Researcher: What surface does the binder cover on this target, an adhesin domain-containing protein from Bacillota?

The target sequence: MESAQPEETVDGLKITAEGVPVEVRFASDGQYRCEYDKNEYAVTTTTNGSTFEIKVTDSKPETNNEDNVIVYIPDQSYGLITGVSEGSSLILPAINANITVTSNASSVMASLPSDYNKTLNYTGNTSSCSLSMGGVHDFAVNAKISTSSVSVPSSWPAYDMLSTSYDYTSGNGTAKINIDVTSSSFVFSDE

The starting minibinder: RRLIKRRRQYIYNPDLGLYIYIYFYEYEDDDGDLYREQYLELYDEDGKEPLFTSRATKRIKKR

Modelled complex:
């Protein structure tokens, strides 16, 4: 267990996973912490303006490790959460924040709280992502699709597998979900 | 382990020479805990073993 706190008050997060399976969870004690095997992984933190940056890298890539590194964050409001996954996996908790995820050769799982009303941007290359909509019914989805598979819930308009885009607005389109995928799979679920 | 849900997807990108297999699972372990797992495998056109694998596993319910 490793603990590091921002040097200044922050409202943004950047979490980078390089060669490492990372899961982000809320901490009940309001502290930033990481659970990881120090023999396998390296964790660095820095504060850049109002953004707390946490980077997790594989320090011994020759070993097989199936356990996630757990990054604990305070359960508080965030303006922007940025996720970067490179040759890795990244699991985000349900947070009502602006979210930007860039994924390369990675598996990503994300969830939305039922009151989500922000913007989620996902860019994937050679990646797989699943997004749980968490009961959100007031949203606009815009997807740019190249050599990729997009799966939508049966309650949505069907996705045409030959199309390079998918656009769907439910309710007033308050939450914005923007997807840009290349050689990737993206799955929306209505759970 | 008891498998509850499985979905498979397959993508071929000839410009990159890559075969991409993606698996989604939901399962229950022997203790009754529920998991969601997502697994990606990359192959080149000549390979019989994956060039790379990525797995994300999350416990979604503890029993």
């Amino acid at each position: 267990m490793e603990s590091a706190q921002p040097e200044e008050t922050v409202d943004g997060l950047k979490i980078t996973a390089e060669g490492v399976p990372v899961e982000v969870r809320f901490a009940s004690d309001g502290q930033y912490r990481c659970e990881y095997d120090k023999n396998e992984y390296a964790v660095t933190t820095t504060t850049n303006g109002s953004t707390f940056e946490i980077k997790v890298t594989d320090s011994k890539p020759e070993t097989n490790n199936e356990d996630n590194v757990i990054v604990y964050i305070p359960d508080q409001s965030y303006g922007l959460i940025t996720g970067v996954s490179e040759g890795s996996s990244l699991i985000l908790p349900a947070i009502n924040a602006n979210i930007t995820v860039t994924s390369n050769a990675s598996s990503v799982m994300a969830s939305l709280p039922s009151d989500y009303n922000k913007t989620l941007n996902y860019t994937g290359n050679t990646s797989s992502c699943s997004l749980s909509m968490g009961g959100v019914h007031d949203f606009a989805v815009n997807a740019k699709i190249s050599t990729s598979s997009v799966s939508v819930p049966s309650s949505w308009p069907a996705y045409d597998m030959l199309s390079t885009s998918y656009d769907y607005t439910s309710g007033n389109g308050t939450a914005k979900i923007n997807i840009d995928v290349t050689s990737s799979s993206f799955v929306f679920s209505d759970e | 382990r008891r498998l509850i849900k499985r979905r498979r997807q397959y993508i071929y990108n000839p410009d990159l020479g890559l075969y991409i297999y993606i698996y989604f699972y939901e399962y229950e372990d022997d203790d009754g805990d529920l998991y969601r797992e997502q697994y990606l495998e990359l192959y080149d056109e000549d390979g019989k073993e994956p060039l790379f694998t990525s797995r994300a596993t999350k416990r979604i319910k503890k029993r």

Modeller: It covers a serine-rich face of neighbouring strands and their loops, with a few hydrophobic side chains and some glutamates. Four binder strands lie against it. All the structures here are models, and computation, not measurement, decides whether a swap strengthens, weakens or maintains binding. Each round is compared with the parent sequence, the best design up to that point.

Researcher: What happens with tyrosine in place of the binder's Glu26 and serine in place of Thr57?

Modeller: Predicted binding is far weaker. In the parent sequence, Glu26 lies near the like charge of the target's Glu191, and Thr57 only grazes target Glu23, Asn68 and Ile91. Removing a repulsion might seem helpful, but the variant has no reliable modelled placement, so the contacts offer no explanation. Both swaps are dropped.

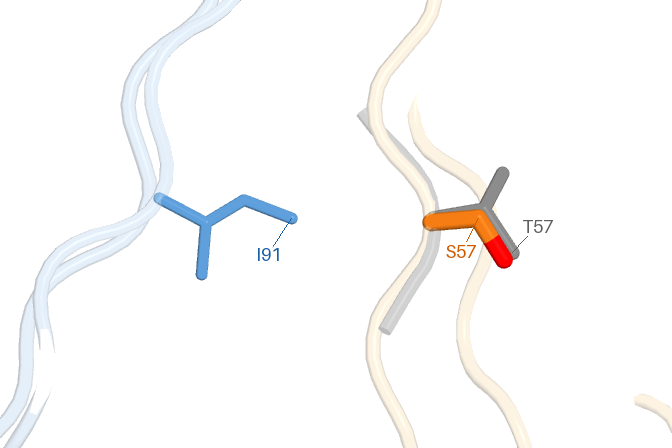
Serine in place of Thr57 near target Ile91, with the old side chain gray, the new one orange and target residues blue. Only one of the repeated predictions is pictured each time, with dashes for its possible hydrogen bonds; some don't hold up in repeat predictions, and the text doesn't count them.

Researcher: And alanine in place of Ile22, on the binder's second strand?

Modeller: That ranks higher and becomes the parent sequence. Isoleucine rests against target Ser128 and Ser185, which alanine hardly reaches. On the binder's first strand, Gln9 now packs against target Ser149 and Ser185, and Arg7 against Val187, although binder Ile20 and Gln38 lose some packing. A smaller side chain may let the first strand settle closer.

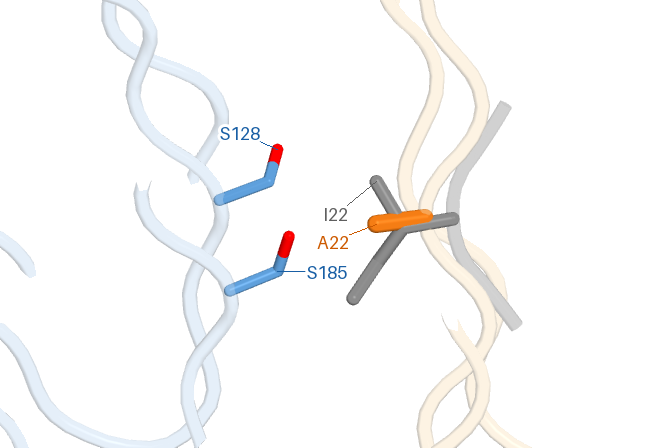
Alanine in place of Ile22, with target Ser128 and Ser185.

Researcher: How about tyrosine in place of the binder's Phe24, with glycine in place of Arg36?

Modeller: The pair is predicted to bind more weakly and is set aside. Tyrosine keeps the ring's contacts with target Ser130 and Val187, while glycine gives up nearly all of arginine's packing on target Met109. Glycine can also destabilize a strand, but either swap could be responsible.

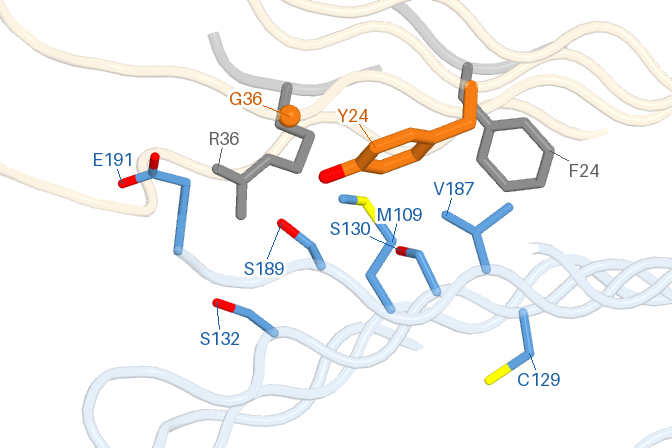
Tyrosine in place of Phe24 and glycine in place of Arg36, with target Met109, Ser130, Val187 and Glu191.

Researcher: What of tyrosine in place of the binder's Asn13 and phenylalanine in place of Tyr39?

Modeller: This ranks much lower, so the parent sequence stays. Asn13 touches target Thr147 and hydrogen-bonds to Ser183; tyrosine touches both but lacks the bond. Either ring at binder position 39 merely brushes target Ser107 and Ser128. The lost bond is a plausible cause, though the swaps are not separated.

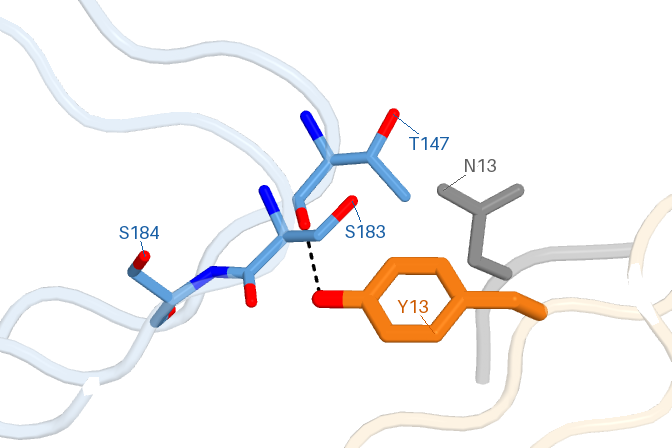
Tyrosine in place of Asn13, with target Thr147, Ser183 and Ser184.

Researcher: Suppose the binder has glutamate in place of Gln38 and leucine in place of Ala56?

Modeller: Predicted binding is much weaker, and neither is kept. Gln38, on the third strand, hydrogen-bonds to target Ser128 and Ser130 and to the backbone of Val108 and Ser128. Ala56, on the fourth, sits against target Ile91. Glutamate cannot donate hydrogen bonds as the amide does, and leucine needs more room, but with no dependable model of this complex, both explanations are guesses.

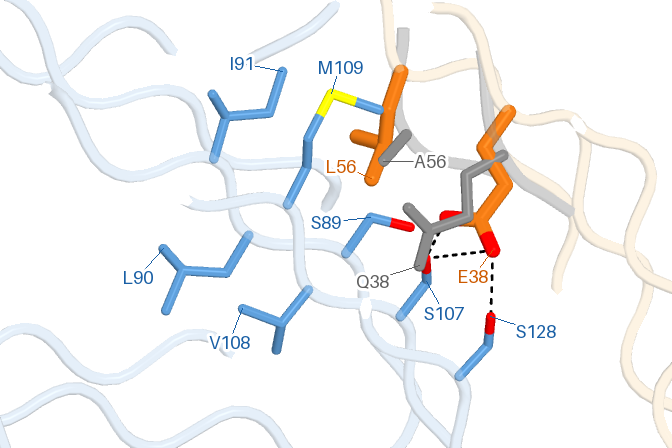
Glutamate in place of Gln38 and leucine in place of Ala56, with target Ile91, Val108, Met109 and Ser128.

Researcher: What does methionine in place of the binder's Arg36 do alone?

Modeller: It ranks lower, so arginine stays. Both side chains lie against target Met109, and the contacts do not account for the drop. Arg36 pairs with target Glu191 in the starting design, so its charge may matter, although that salt bridge is absent from the current parent sequence.

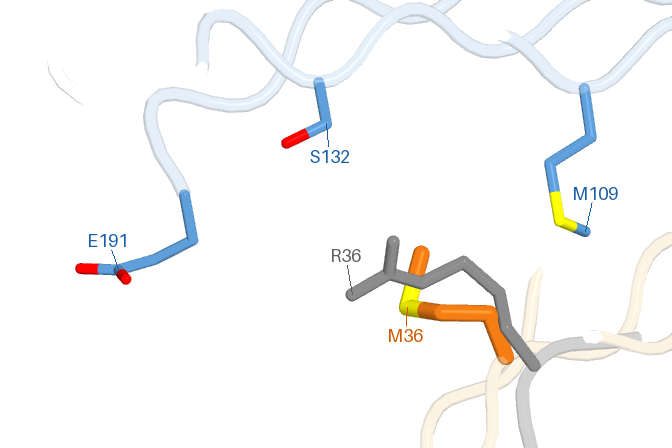
Methionine in place of Arg36, with target Met109, Ser132 and Glu191.

Researcher: And glutamine in place of the binder's Ala22?

Modeller: That design is predicted to bind far more weakly, and alanine remains. Glutamine reaches target Ser128 and Ser185, hydrogen-bonding to the latter and to the backbone of Ser127. Yet binder Gln9 loses its packing on target Ser149, and binder Gln38 shifts from Cys129 to Met109. As with isoleucine, bulk here seems to disturb the neighbours, and new hydrogen bonds do not compensate.

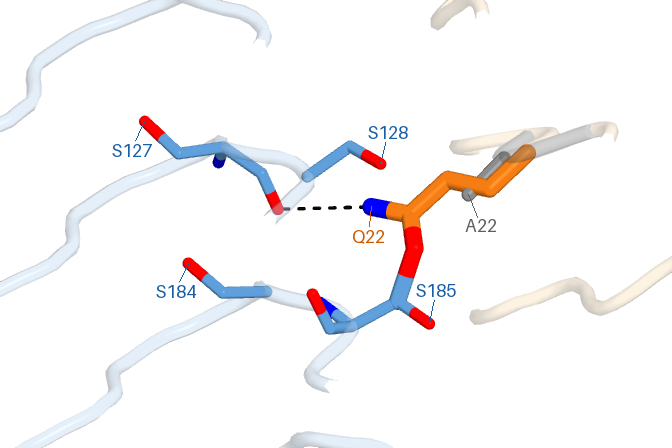
Glutamine in place of Ala22, with target Ser127, Ser128 and Ser185.

Researcher: On the binder's fourth strand, what about lysine in place of Phe52 and valine in place of Ser54?

Modeller: Predicted binding is stronger, and both enter the parent sequence. Phenylalanine lies on target Gly87 and Ala105; lysine keeps the Gly87 contact and hydrogen-bonds to its backbone. Valine trades serine's hydrogen bonds with target Ser88 and Ser107 for packing against those two and Ser106. Binder Gln38 also moves its bonding from target Ser128 to Ser107. Valine suits strands and lysine suits exposed edges, so either or both may help.

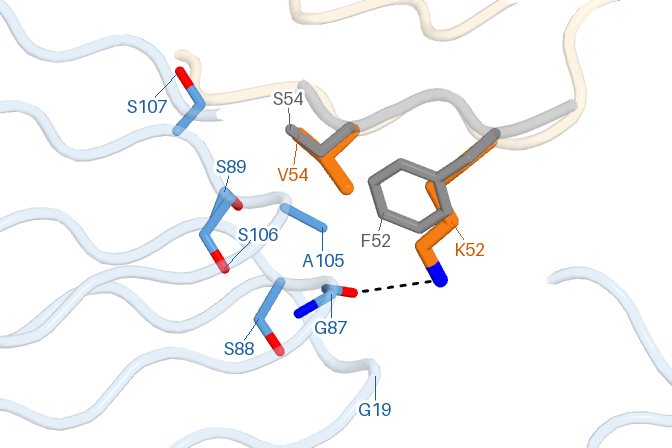
Lysine in place of Phe52 and valine in place of Ser54, with target Gly87, Ser88, Ala105, Ser106 and Ser107.

Researcher: How does the binder fare with phenylalanine in place of Ile20 and methionine in place of Lys58?

Modeller: It ranks far lower, and both are discarded. Ile20 only skims target Thr126 and Ser183, while Lys58 lies across target Ile91 and Met109. The variant cannot be placed with confidence, so whether the added ring or the lost charge is at fault stays open.

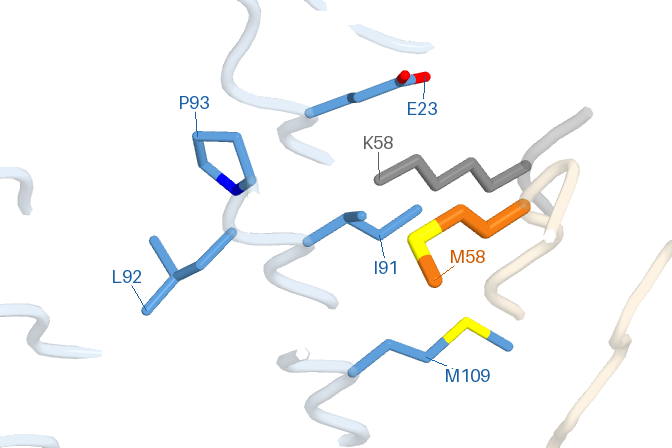
Methionine in place of Lys58, with target Glu23, Ile91 and Met109.

Researcher: What about serine in place of the binder's Thr53 and glutamate in place of Lys58?

Modeller: Weaker predicted binding leaves the parent sequence unchanged. Neither residue at position 53 makes lasting contact with the target. Glutamate preserves the packing on target Ile91 and Met109 but brings a negative charge near target Glu23. Repulsion is a reasonable inference, although serine might also make the binder's strand less stable.

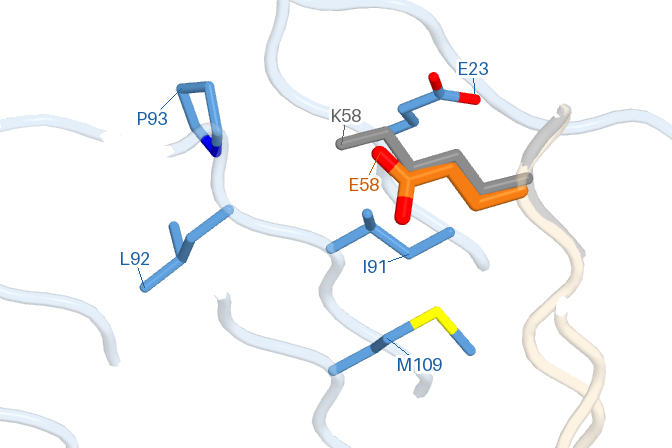
Glutamate in place of Lys58, with target Glu23, Ile91 and Met109.

Researcher: And valine in place of the binder's Gln9, together with asparagine in place of Ala22?

Modeller: These rank much lower and are not carried forward. Valine still touches target Ser185 but loses glutamine's hydrogen bonds to it and to Ser149. Asparagine adds a bond to target Ser128, while binder Arg7, Ile11 and Phe24 each lose some packing. This fits crowding at position 22, but the lost bonds at position 9 could matter as much.

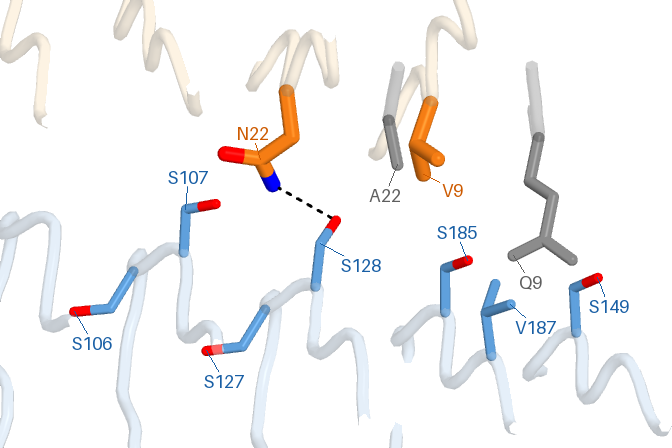
Valine in place of Gln9 and asparagine in place of Ala22, with target Ser128, Ser149 and Ser185.

Researcher: What follows from valine in place of the binder's Phe24 and arginine in place of Glu26?

Modeller: The design is predicted to bind much more weakly, so both are dropped. Arginine turns the repulsion with target Glu191 into a salt bridge, but valine keeps none of the ring's steady contacts with target Cys129, Ser130 and Val187. The lost packing probably outweighs the charge pair, though arginine's own effect is unknown.

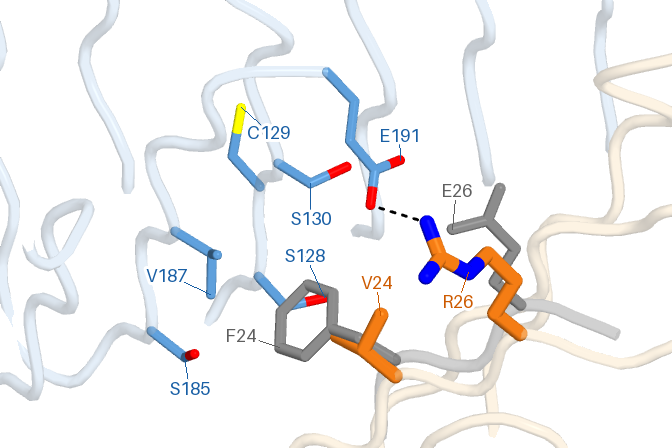
Valine in place of Phe24 and arginine in place of Glu26, with target Cys129, Ser130, Val187 and Glu191.

Researcher: How about aspartate in place of the binder's Glu37 and leucine in place of Gln38?

Modeller: That ranks lower, and the parent sequence holds. Aspartate loses glutamate's faint contact with target Met109. Leucine packs against target Ser107, Ser128 and Cys129, but cannot make glutamine's hydrogen bonds to Ser107, Ser130 and the Val108 backbone. Covering hydroxyls without offering them partners is a likely cost, though aspartate may contribute.

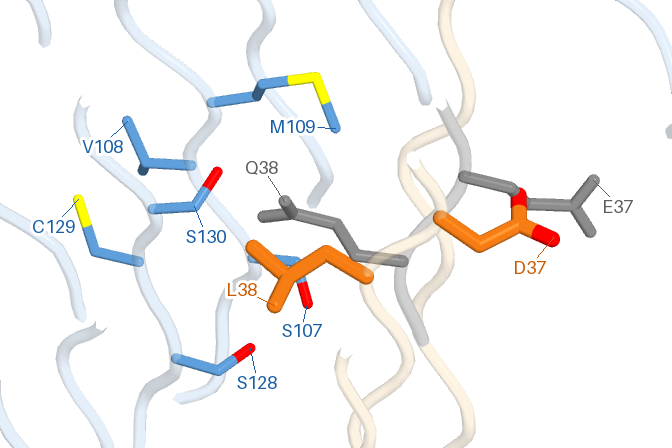
Aspartate in place of Glu37 and leucine in place of Gln38, with target Ser107, Val108, Met109 and Ser130.

Researcher: And histidine in place of the binder's Gln9, with aspartate in place of Asn13?

Modeller: This is predicted to bind more tightly, and the parent sequence takes both. Like glutamine, histidine hydrogen-bonds to target Ser185 and Ser149, the latter now through its backbone. It also bonds to target Ser151 and packs on Val150. Aspartate retains asparagine's bond to target Ser183 and packs against that serine and Thr147. Both look suited to a hydroxyl-rich surface, and the credit cannot be divided.

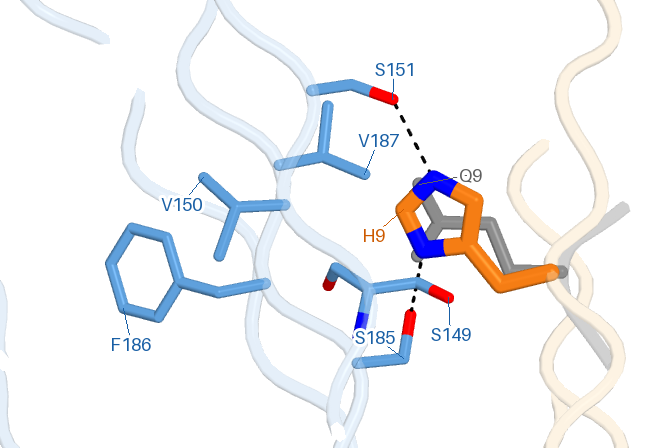
Histidine in place of Gln9, with target Ser149, Val150, Ser151 and Ser185.

Researcher: What does glutamate in place of the binder's Arg7 do?

Modeller: Predicted binding is about the same, and arginine stays. Both residues hydrogen-bond to target Ser151 and pack against Val187. A serine hydroxyl can donate or accept a hydrogen bond, which may be why either charge is tolerated.

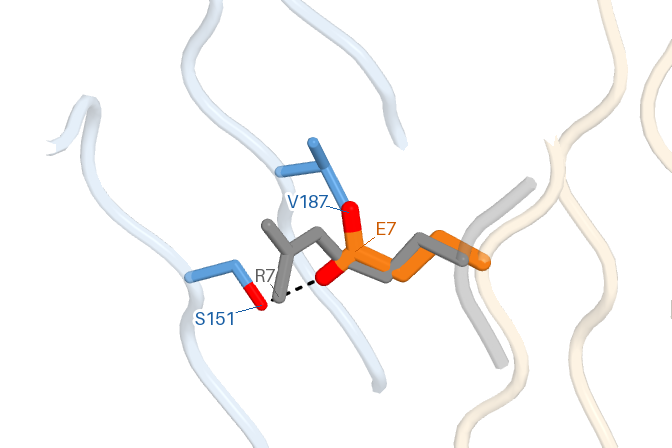
Glutamate in place of Arg7, with target Ser151 and Val187.

Researcher: And lysine in place of the binder's Thr57?

Modeller: It ranks about level and is not adopted. Threonine lightly touches target Glu23, Asn68 and Ile91. Lysine bonds to Asn68 through its own backbone, which suggests the side chain adds little.

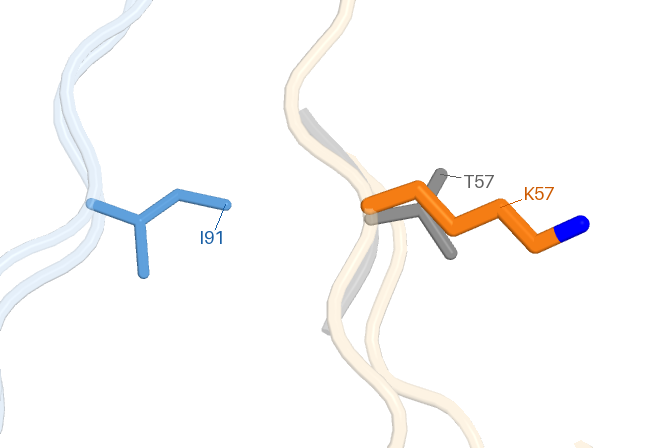
Lysine in place of Thr57, with target Ile91.

Researcher: Which design comes out best overall?

Modeller: The one carrying His9, Asp13, Ala22, Lys52 and Val54. It ranks far higher than the starting binder, and its interface is modelled with confidence.

Its sequence: RRLIKRRRHYIYDPDLGLYIYAYFYEYEDDDGDLYREQYLELYDEDGKEPLKTVRATKRIKKR

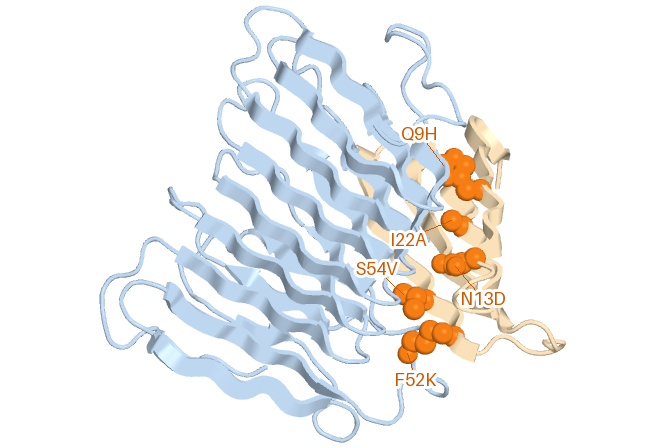
The final complex, with the target pale blue, the binder pale orange and the side chains that differ from the start as orange spheres.

Researcher: So what does this target want from a binder?

Modeller: The predictions favor compact packing and well-placed polar groups. Among the target's serines, they favor hydrogen-bonding partners: binder His9 at Ser149, Ser151 and Ser185, Asp13 at Ser183, and Gln38 at Ser107 and Ser130. They favor a small residue at binder position 22, the Phe24 ring over target Cys129 and Val187, and Lys52 with Val54 along target Gly87, Ser88 and Ser107. Binder Arg36 and Lys58, long and positive, are preferred beside target Met109 and Ile91. Binder Ile11, Leu40 and Leu42 add packing but are never varied, while positions 7 and 57 each tolerate an alternative.

The predictions discourage bulk at binder position 22 and methionine at 36. Less certainly, because these swaps come in pairs, they also discourage hydrophobic replacements at 9, 13 and 38, losing the ring at 24, and a negative charge at 58 near target Glu23.